Designing a minibinder against a FeoA-like domain

A glutamine on a strand of the target offers a binder two holds, its backbone for hydrogen bonds and its side chain for close packing. The target is the ferrous iron transporter FeoA-like domain-containing protein from Desulfobacterales. All structures and binding effects here are computed, not measured, and may be mistaken.

Target sequence: MNTKALTQLASGTNSRIVRIRGGHHFLSRVTSIGFTIGTPVLVLQNYRRLPLLVYLRDTQVAIDRREAEKIYVDET

Starting binder, 84 residues: PLPPAERRRRRMRELLRVYGRAVLDAKQAGQVSEEVGFRFVPAEDTPPEVRRDLRALEERYVRILNNPDAEAIMAAIEAADAAQ

Structure prediction before any mutation:
């Protein structure tokens, strides 16, 4: 439907993780922080020069934009 | 052009200022929980020295964001950066 990479969401957008692409090292790292299928994610700040700032599972996460491109979400 | 170490310090200050303000505003708006964690997910090719600095910054963020005086602390950081 409206599935897009996490980096495509504007600041303030609520979403839900639907897919994560990448190798097992990447998946293991981001899963341990809470990036799992079905997890709600709020984009706190999306300024193109900076890592993407998101909120999930009571944690703020500043994620590199190249890594965030591998995380796919639906807006909620 | 600035020396590499000074560029890194300026970048760390920028990250502290920008993200600290964003999270504090979100807490005040009720968008995130009052007690919060903070983590970086840096690029895979991030140098070890930078990864170490980012881990130290995570710890500093958590101390600042959960401090009862967080707004005053952030205002001081912002004022110091403006003086540059």
């Amino acid at each position: 439907m409206n599935t897009k990479a996490l980096t495509q969401l504007a600041s303030g957008t609520n979403s839900r993780i639907v897919r994560i692409r990448g190798g097992h090292h990447f998946l293991s790292r981001v899963t341990s922080i809470g990036f799992t299928i079905g997890t709600p994610v709020l984009v706190l700040q999306n300024y193109r020069r900076l890592p993407l700032l998101v909120y999930l599972r009571d944690t703020q996460v500043a994620i590199d934009r190249r890594e965030a491109e591998k995380i796919y979400v639906d807006e909620t | 052009p600035l020396p590499p170490a000074e560029r890194r310090r300026r970048r760390m200050r920028e990250l502290l200022r920008v993200y600290g303000r964003a999270v504090l505003d979100a807490k005040q708006a009720g968008q995130v929980s009052e007690e919060v964690g903070f983590r970086f997910v840096p690029a895979e090719d991030t140098p070890p020295e930078v990864r170490r600095d980012l881990r130290a910054l995570e710890e500093r963020y958590v101390r600042i964001l959960n401090n009862p005086d967080a707004e005053a602390i952030m205002a001081a950081i912002e004022a110091a950066d403006a003086a540059q």

That glutamine is the target's Gln60. Binder residues 37 to 41 form a strand alongside it, pairing with the target backbone from Asp58 to Asp64, while the binder's first helix lies over Leu50, Pro51 and Leu53. Each mutant is compared with the parent sequence, the leading design at that point.

Binder Ala43, just past the strand, rests against target Asp64. Is A43K a predicted gain, loss or wash? A large loss, and the model cannot place the mutant with confidence. Lysine might seem a natural partner for aspartate, but this spot may lack room for a long side chain.

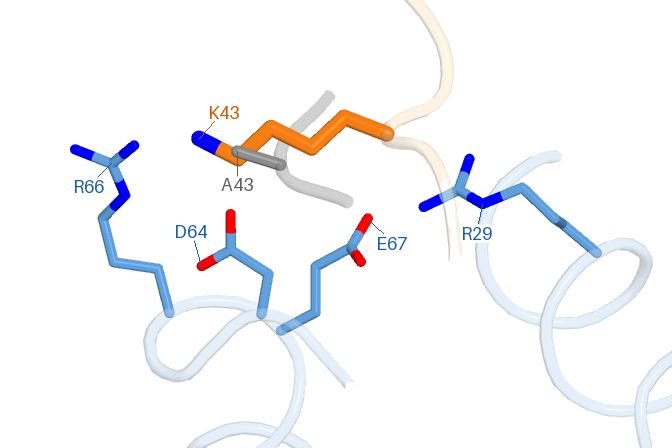
A43K near target Arg29, Asp64, Arg66 and Glu67, with the old side chain gray, the new one orange and target residues blue. Here and below, any dashes link polar atoms that lie close in one sampled model; the text counts only contacts that most of the models share.

Binder Val36 touches target Gln60, and Phe40 touches target Ala62. Is V36M+F40Y expected to harm or help the complex? Harm it. Met36 also reaches the target's Tyr55 and Asp58, and Tyr40 adds Pro51, but binder Phe38 leaves Leu53. That lost hydrophobic contact may outweigh the additions, though neither mutation can be blamed alone.

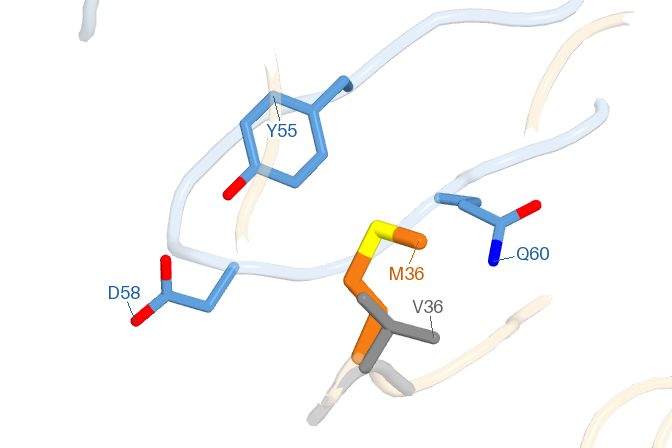
V36M with target Tyr55, Asp58 and Gln60.

Binder Phe38 lies across target Leu53, Gln60 and Ala62, while Arg39 touches Thr59 and pairs its backbone with Gln60 and Ala62. Is F38Y+R39M harmful or helpful? Very harmful, the prediction says. Met39 keeps the backbone bonds and meets target Ile33, but Tyr38 retains only Gln60. A hydroxyl may suit the nonpolar patch poorly, though the methionine could share the cost.

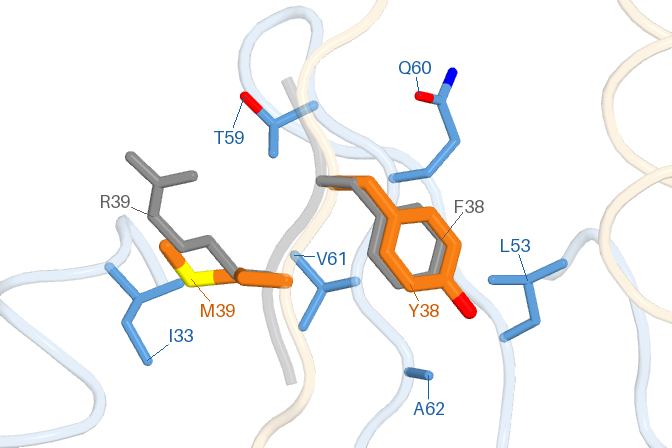
F38Y+R39M with target Ile33, Leu53, Thr59, Gln60 and Ala62.

Binder Ala22 grazes target Gln45 and Leu53, and Gly37 makes backbone bonds to Asp58 and Gln60. Does A22H+G37N retain, exceed or fall short of the parent's predicted binding? It retains it. His22 hydrogen-bonds to the target's Gln45, and Asn37 touches Thr59 while still bonding to Asp58 and Gln60. New polar contacts may only repay the cost of shedding water. The parent stays.

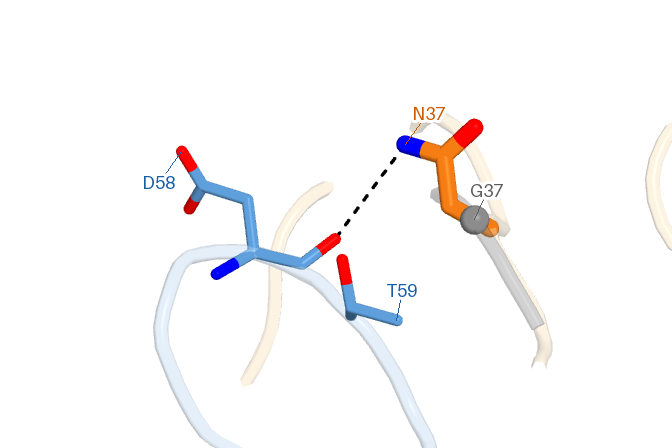
G37N with target Asp58 and Thr59.

Binder Glu14, in the first helix, brushes target Leu50, and Phe40 sits on Ala62. Does E14P+F40Y come out as a gain, a loss or a wash? A predicted loss. Pro14 has no lasting target contact, Tyr40 stays on Ala62, and binder Phe38 again slips off Leu53. Proline tends to disrupt helices, but the slip shared with the earlier mutant also casts suspicion on Tyr40.

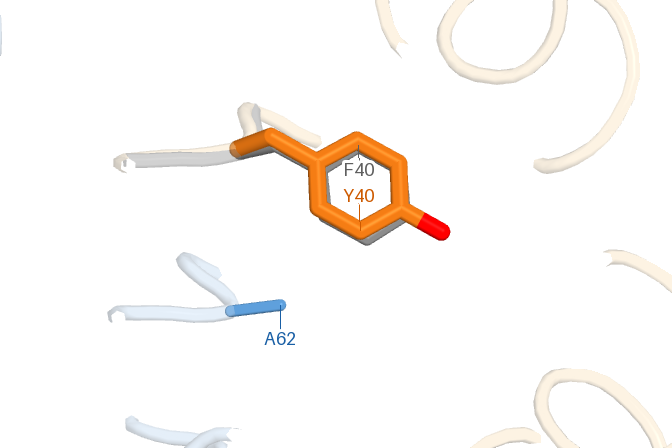
F40Y with target Ala62.

Binder Glu44 hydrogen-bonds through its backbone to target Glu67. Is E44I predicted to be harmful or helpful to the complex? Severely harmful, and no reliable binding arrangement emerges. Losing a side chain need not break a backbone bond, so the old contact explains little. A branched, oily residue may be ill suited to this loop near the target's charged Arg29.

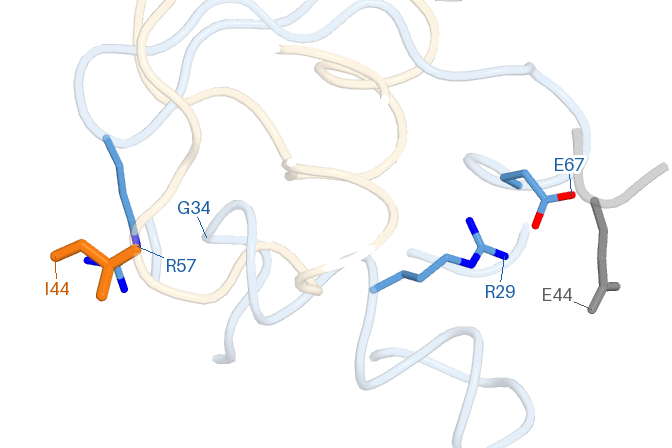
E44I, overlaid on the parent's pose, with target Arg29, Gly34, Arg57 and Glu67.

Binder Gln31 only skims target Leu42 and Tyr55, as Pro42 does Arg29, Asp64 and Glu67. Is Q31L+P42G harmful or helpful? Harmful, going by the model. Leu31 gets no closer. Gly42 gains a backbone bond to target Arg29, but binder Ala43 and Glu44 lose their holds on Asp64 and Glu67. Proline's stiffness may keep this loop in place, although it is not tested alone.

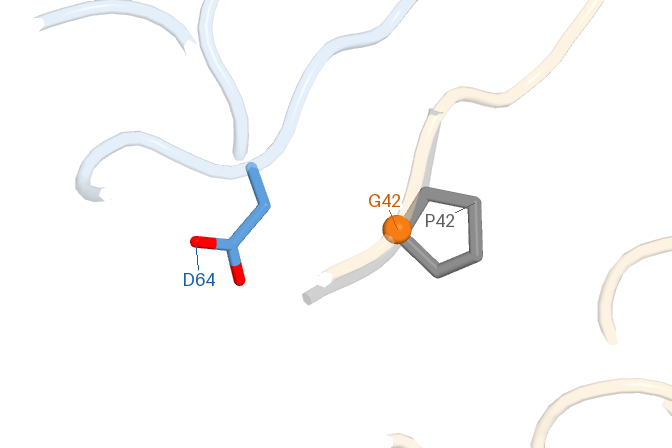
P42G with target Asp64.

Binder Gln31 sits at the fringe of target Leu42 and Tyr55, and Arg39 touches Thr59 while pairing with Gln60 and Ala62. Does Q31K+R39K match, exceed or fall short of the parent? It exceeds it in predicted binding and becomes the parent sequence. Lys31 remains peripheral, and Lys39 keeps the backbone bonds without touching Thr59. These contacts do not explain the gain or assign it to either mutation.

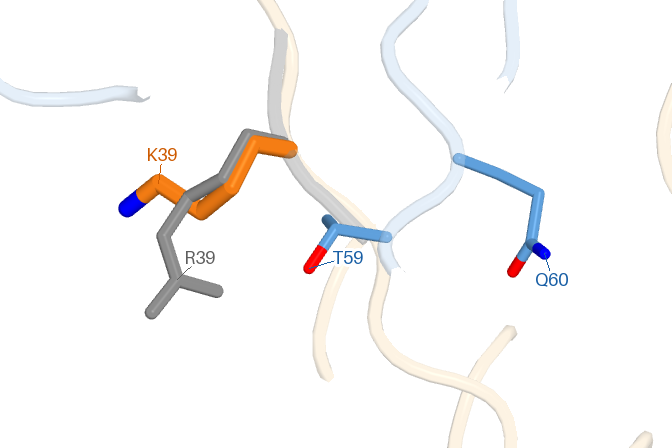
R39K with target Thr59 and Gln60.

In this parent, binder Gly37 makes a backbone bond with target Gln60. Gain, loss or wash for G37R? A predicted gain, and it is carried forward. Arg37 keeps the bond and lays its side chain against target Thr59, while binder Ser33 adds a hydrogen bond to Tyr55. A firmer strand and added packing may both contribute. Asparagine also reached Thr59, in a neutral double mutant, so merely touching it seems insufficient.

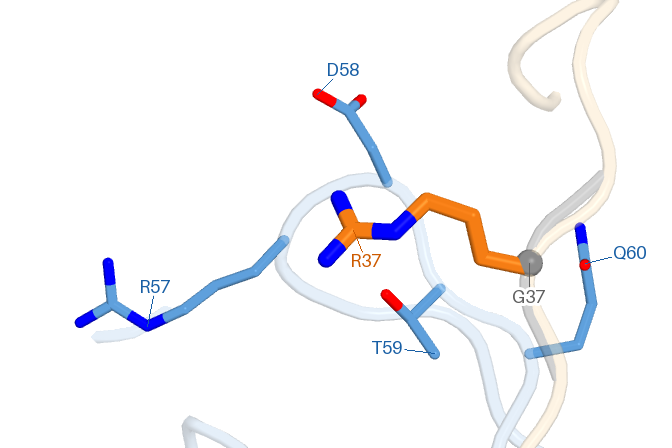
G37R with target Arg57, Asp58, Thr59 and Gln60.

Binder Lys31 makes only glancing contact with target Leu42 and Tyr55. Does K31R harm or help the modelled complex? Neither, as it is roughly neutral. Arg31 settles against the target's Leu42 and hydrogen-bonds to the backbone of Gly12, but such contacts at the rim probably compete with water. Lysine stays.

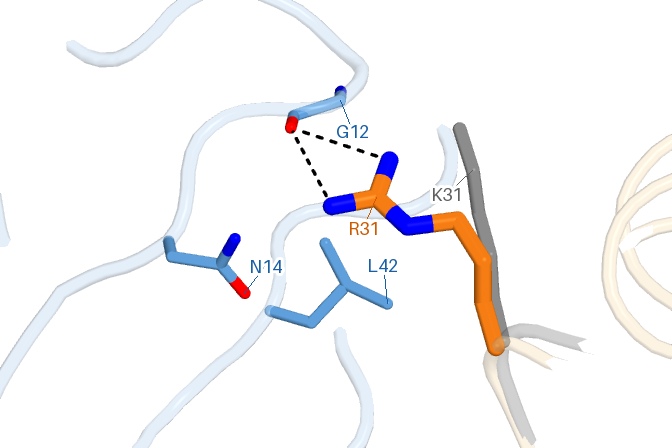
K31R with target Gly12, Asn14 and Leu42.

Binder Glu14 now touches target Leu50 and forms a salt bridge with Arg49, while Glu44 has a salt bridge with Arg29 and its backbone bond to Glu67. Is E14A+E44D harmful or helpful? Neither, by the prediction, so the parent is kept. Ala14 gives up its contacts and Asp44 preserves both of its own. The bridge to Arg49 looks dispensable, and position 44 seems to accept a shorter acid far more readily than isoleucine.

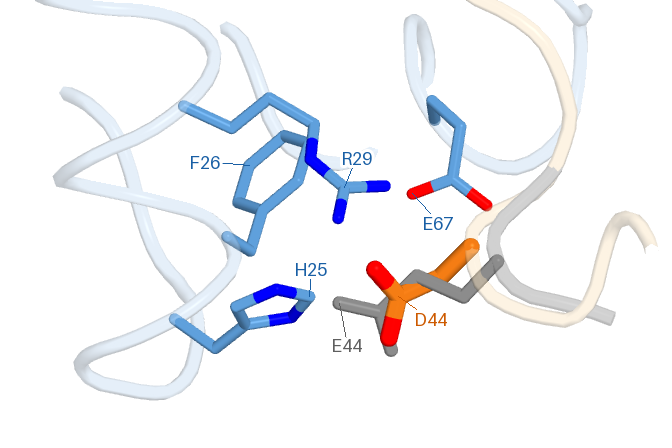
E44D with target His25, Phe26, Arg29 and Glu67.

Binder Ser33 hydrogen-bonds to target Tyr55 through both backbone and side chain. Does S33T retain, exceed or fall short of the parent's computed binding? It retains it. Thr33 keeps the backbone bond and exchanges the other for contact with target Asp58, apparently an even trade. Serine remains.

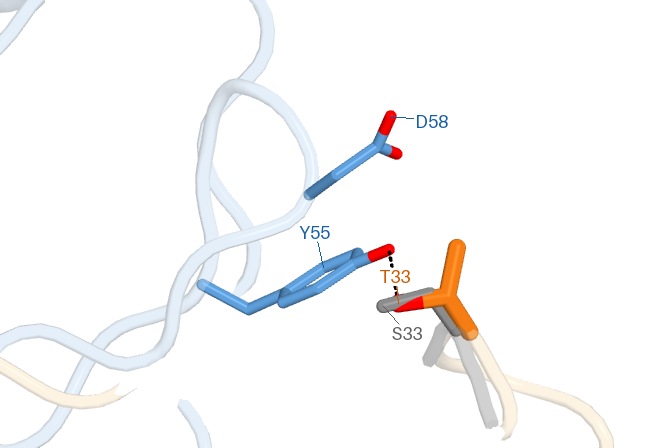
S33T with target Tyr55 and Asp58.

Binder Tyr19 nestles among target Leu50, Pro51, Leu53 and Ala62 and hydrogen-bonds to the Pro51 backbone, while binder Asp45 forms a salt bridge with Arg66. Is Y19F+D45E a gain, a loss or a wash? A predicted gain, making it the new parent sequence. Phe19 keeps the packing without the hydrogen bond, and Glu45 keeps the bridge despite nearing the like-charged target Glu67. The nonpolar patch may prefer a plain ring, or the longer acid may reach Arg66 more easily, and the pair cannot be separated.

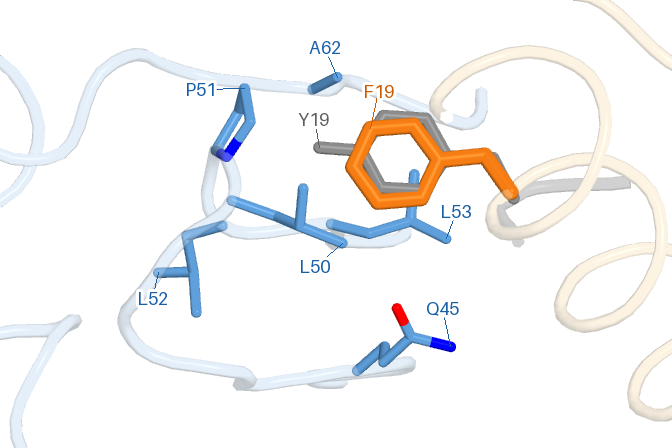
Y19F with target Gln45, Leu50, Pro51, Leu53 and Ala62.

Binder Phe38 spans target Leu53, Gln60 and Ala62, and Phe40 also meets Ala62. Is F38L+F40Y expected to hurt or help the complex? Hurt it. Leu38 reaches only Gln60, and Tyr40 adds no new partner. Leucine may be too small to cover the patch, but position 38 loses Leu53 in every Tyr40 mutant, so the cause is ambiguous.

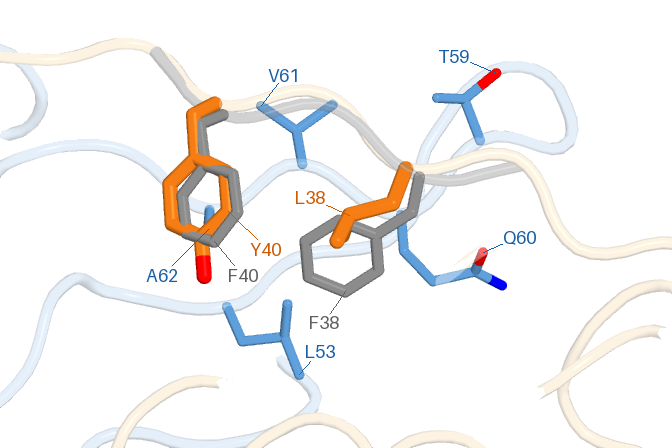
F38L+F40Y with target Leu53, Thr59, Gln60 and Ala62.

Binder Lys39 pairs its backbone with target Gln60 and Ala62. Is K39D harmful or helpful? Harmful, according to the model. Asp39 makes the same bonds, so the contacts give no explanation. Aspartate is a poor strand former, and the reversed charge may also matter.

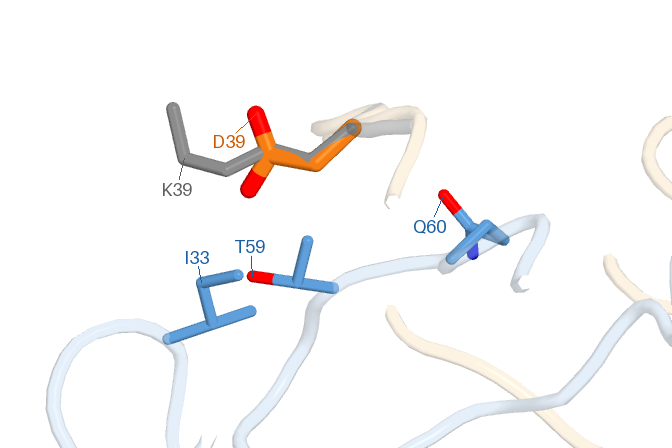
K39D with target Ile33, Thr59 and Gln60.

Binder Val36 now just brushes target Gln60, and Ala43 rests on Asp64. Does V36H+A43D retain, exceed or fall short of the parent's predicted binding? It falls short. His36 hydrogen-bonds to Gln60, and Asp43 touches Glu67 and makes a backbone bond to Asp64, but it also sets its negative charge beside that aspartate. Repulsion is plausible, and with lysine also faring poorly here, so is crowding. His36 may contribute too.

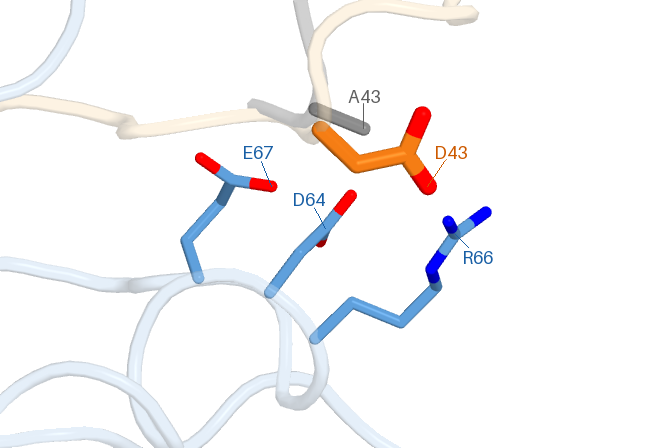
A43D with target Asp64, Arg66 and Glu67.

The best design overall carries Y19F+Q31K+G37R+R39K+D45E. It is predicted to bind far better than the starting binder, with a confidently modelled interface.

Final sequence: PLPPAERRRRRMRELLRVFGRAVLDAKQAGKVSEEVRFKFVPAEETPPEVRRDLRALEERYVRILNNPDAEAIMAAIEAADAAQ

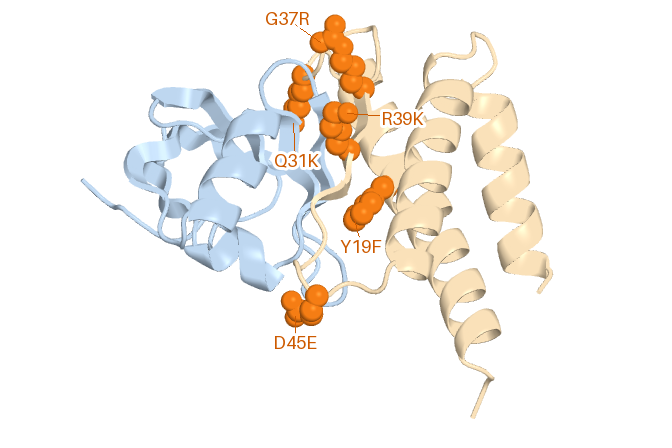
The final complex, with the target pale blue, the binder pale orange and side chains that differ from the start as orange spheres.

What does this target want from a binder? The predictions favor a strand whose positions 37, 39 and 41 pair with the backbone of target Gln60, Ala62 and Asp64. Arginine suits 37, lysine suits 39, and Val41 supplies nonpolar contact with target Ile33 and Ile63. Phenylalanines at 19, 38 and 40 cover the patch formed by the target's Leu50, Pro51, Leu53 and Ala62, while binder Val32 and Ser33 hold Tyr55.

Beyond the strand, the predictions favor keeping proline at 42, a small alanine at 43, an acid at 44 and an acid at 45 facing target Arg66. They argue against lysine at 43, isoleucine at 44 and aspartate at 39. On the weaker evidence of double mutants, they also discourage replacing Phe38, Phe40 or Pro42, or putting aspartate at 43. Extra hydrogen bonds at the rim bring little predicted benefit.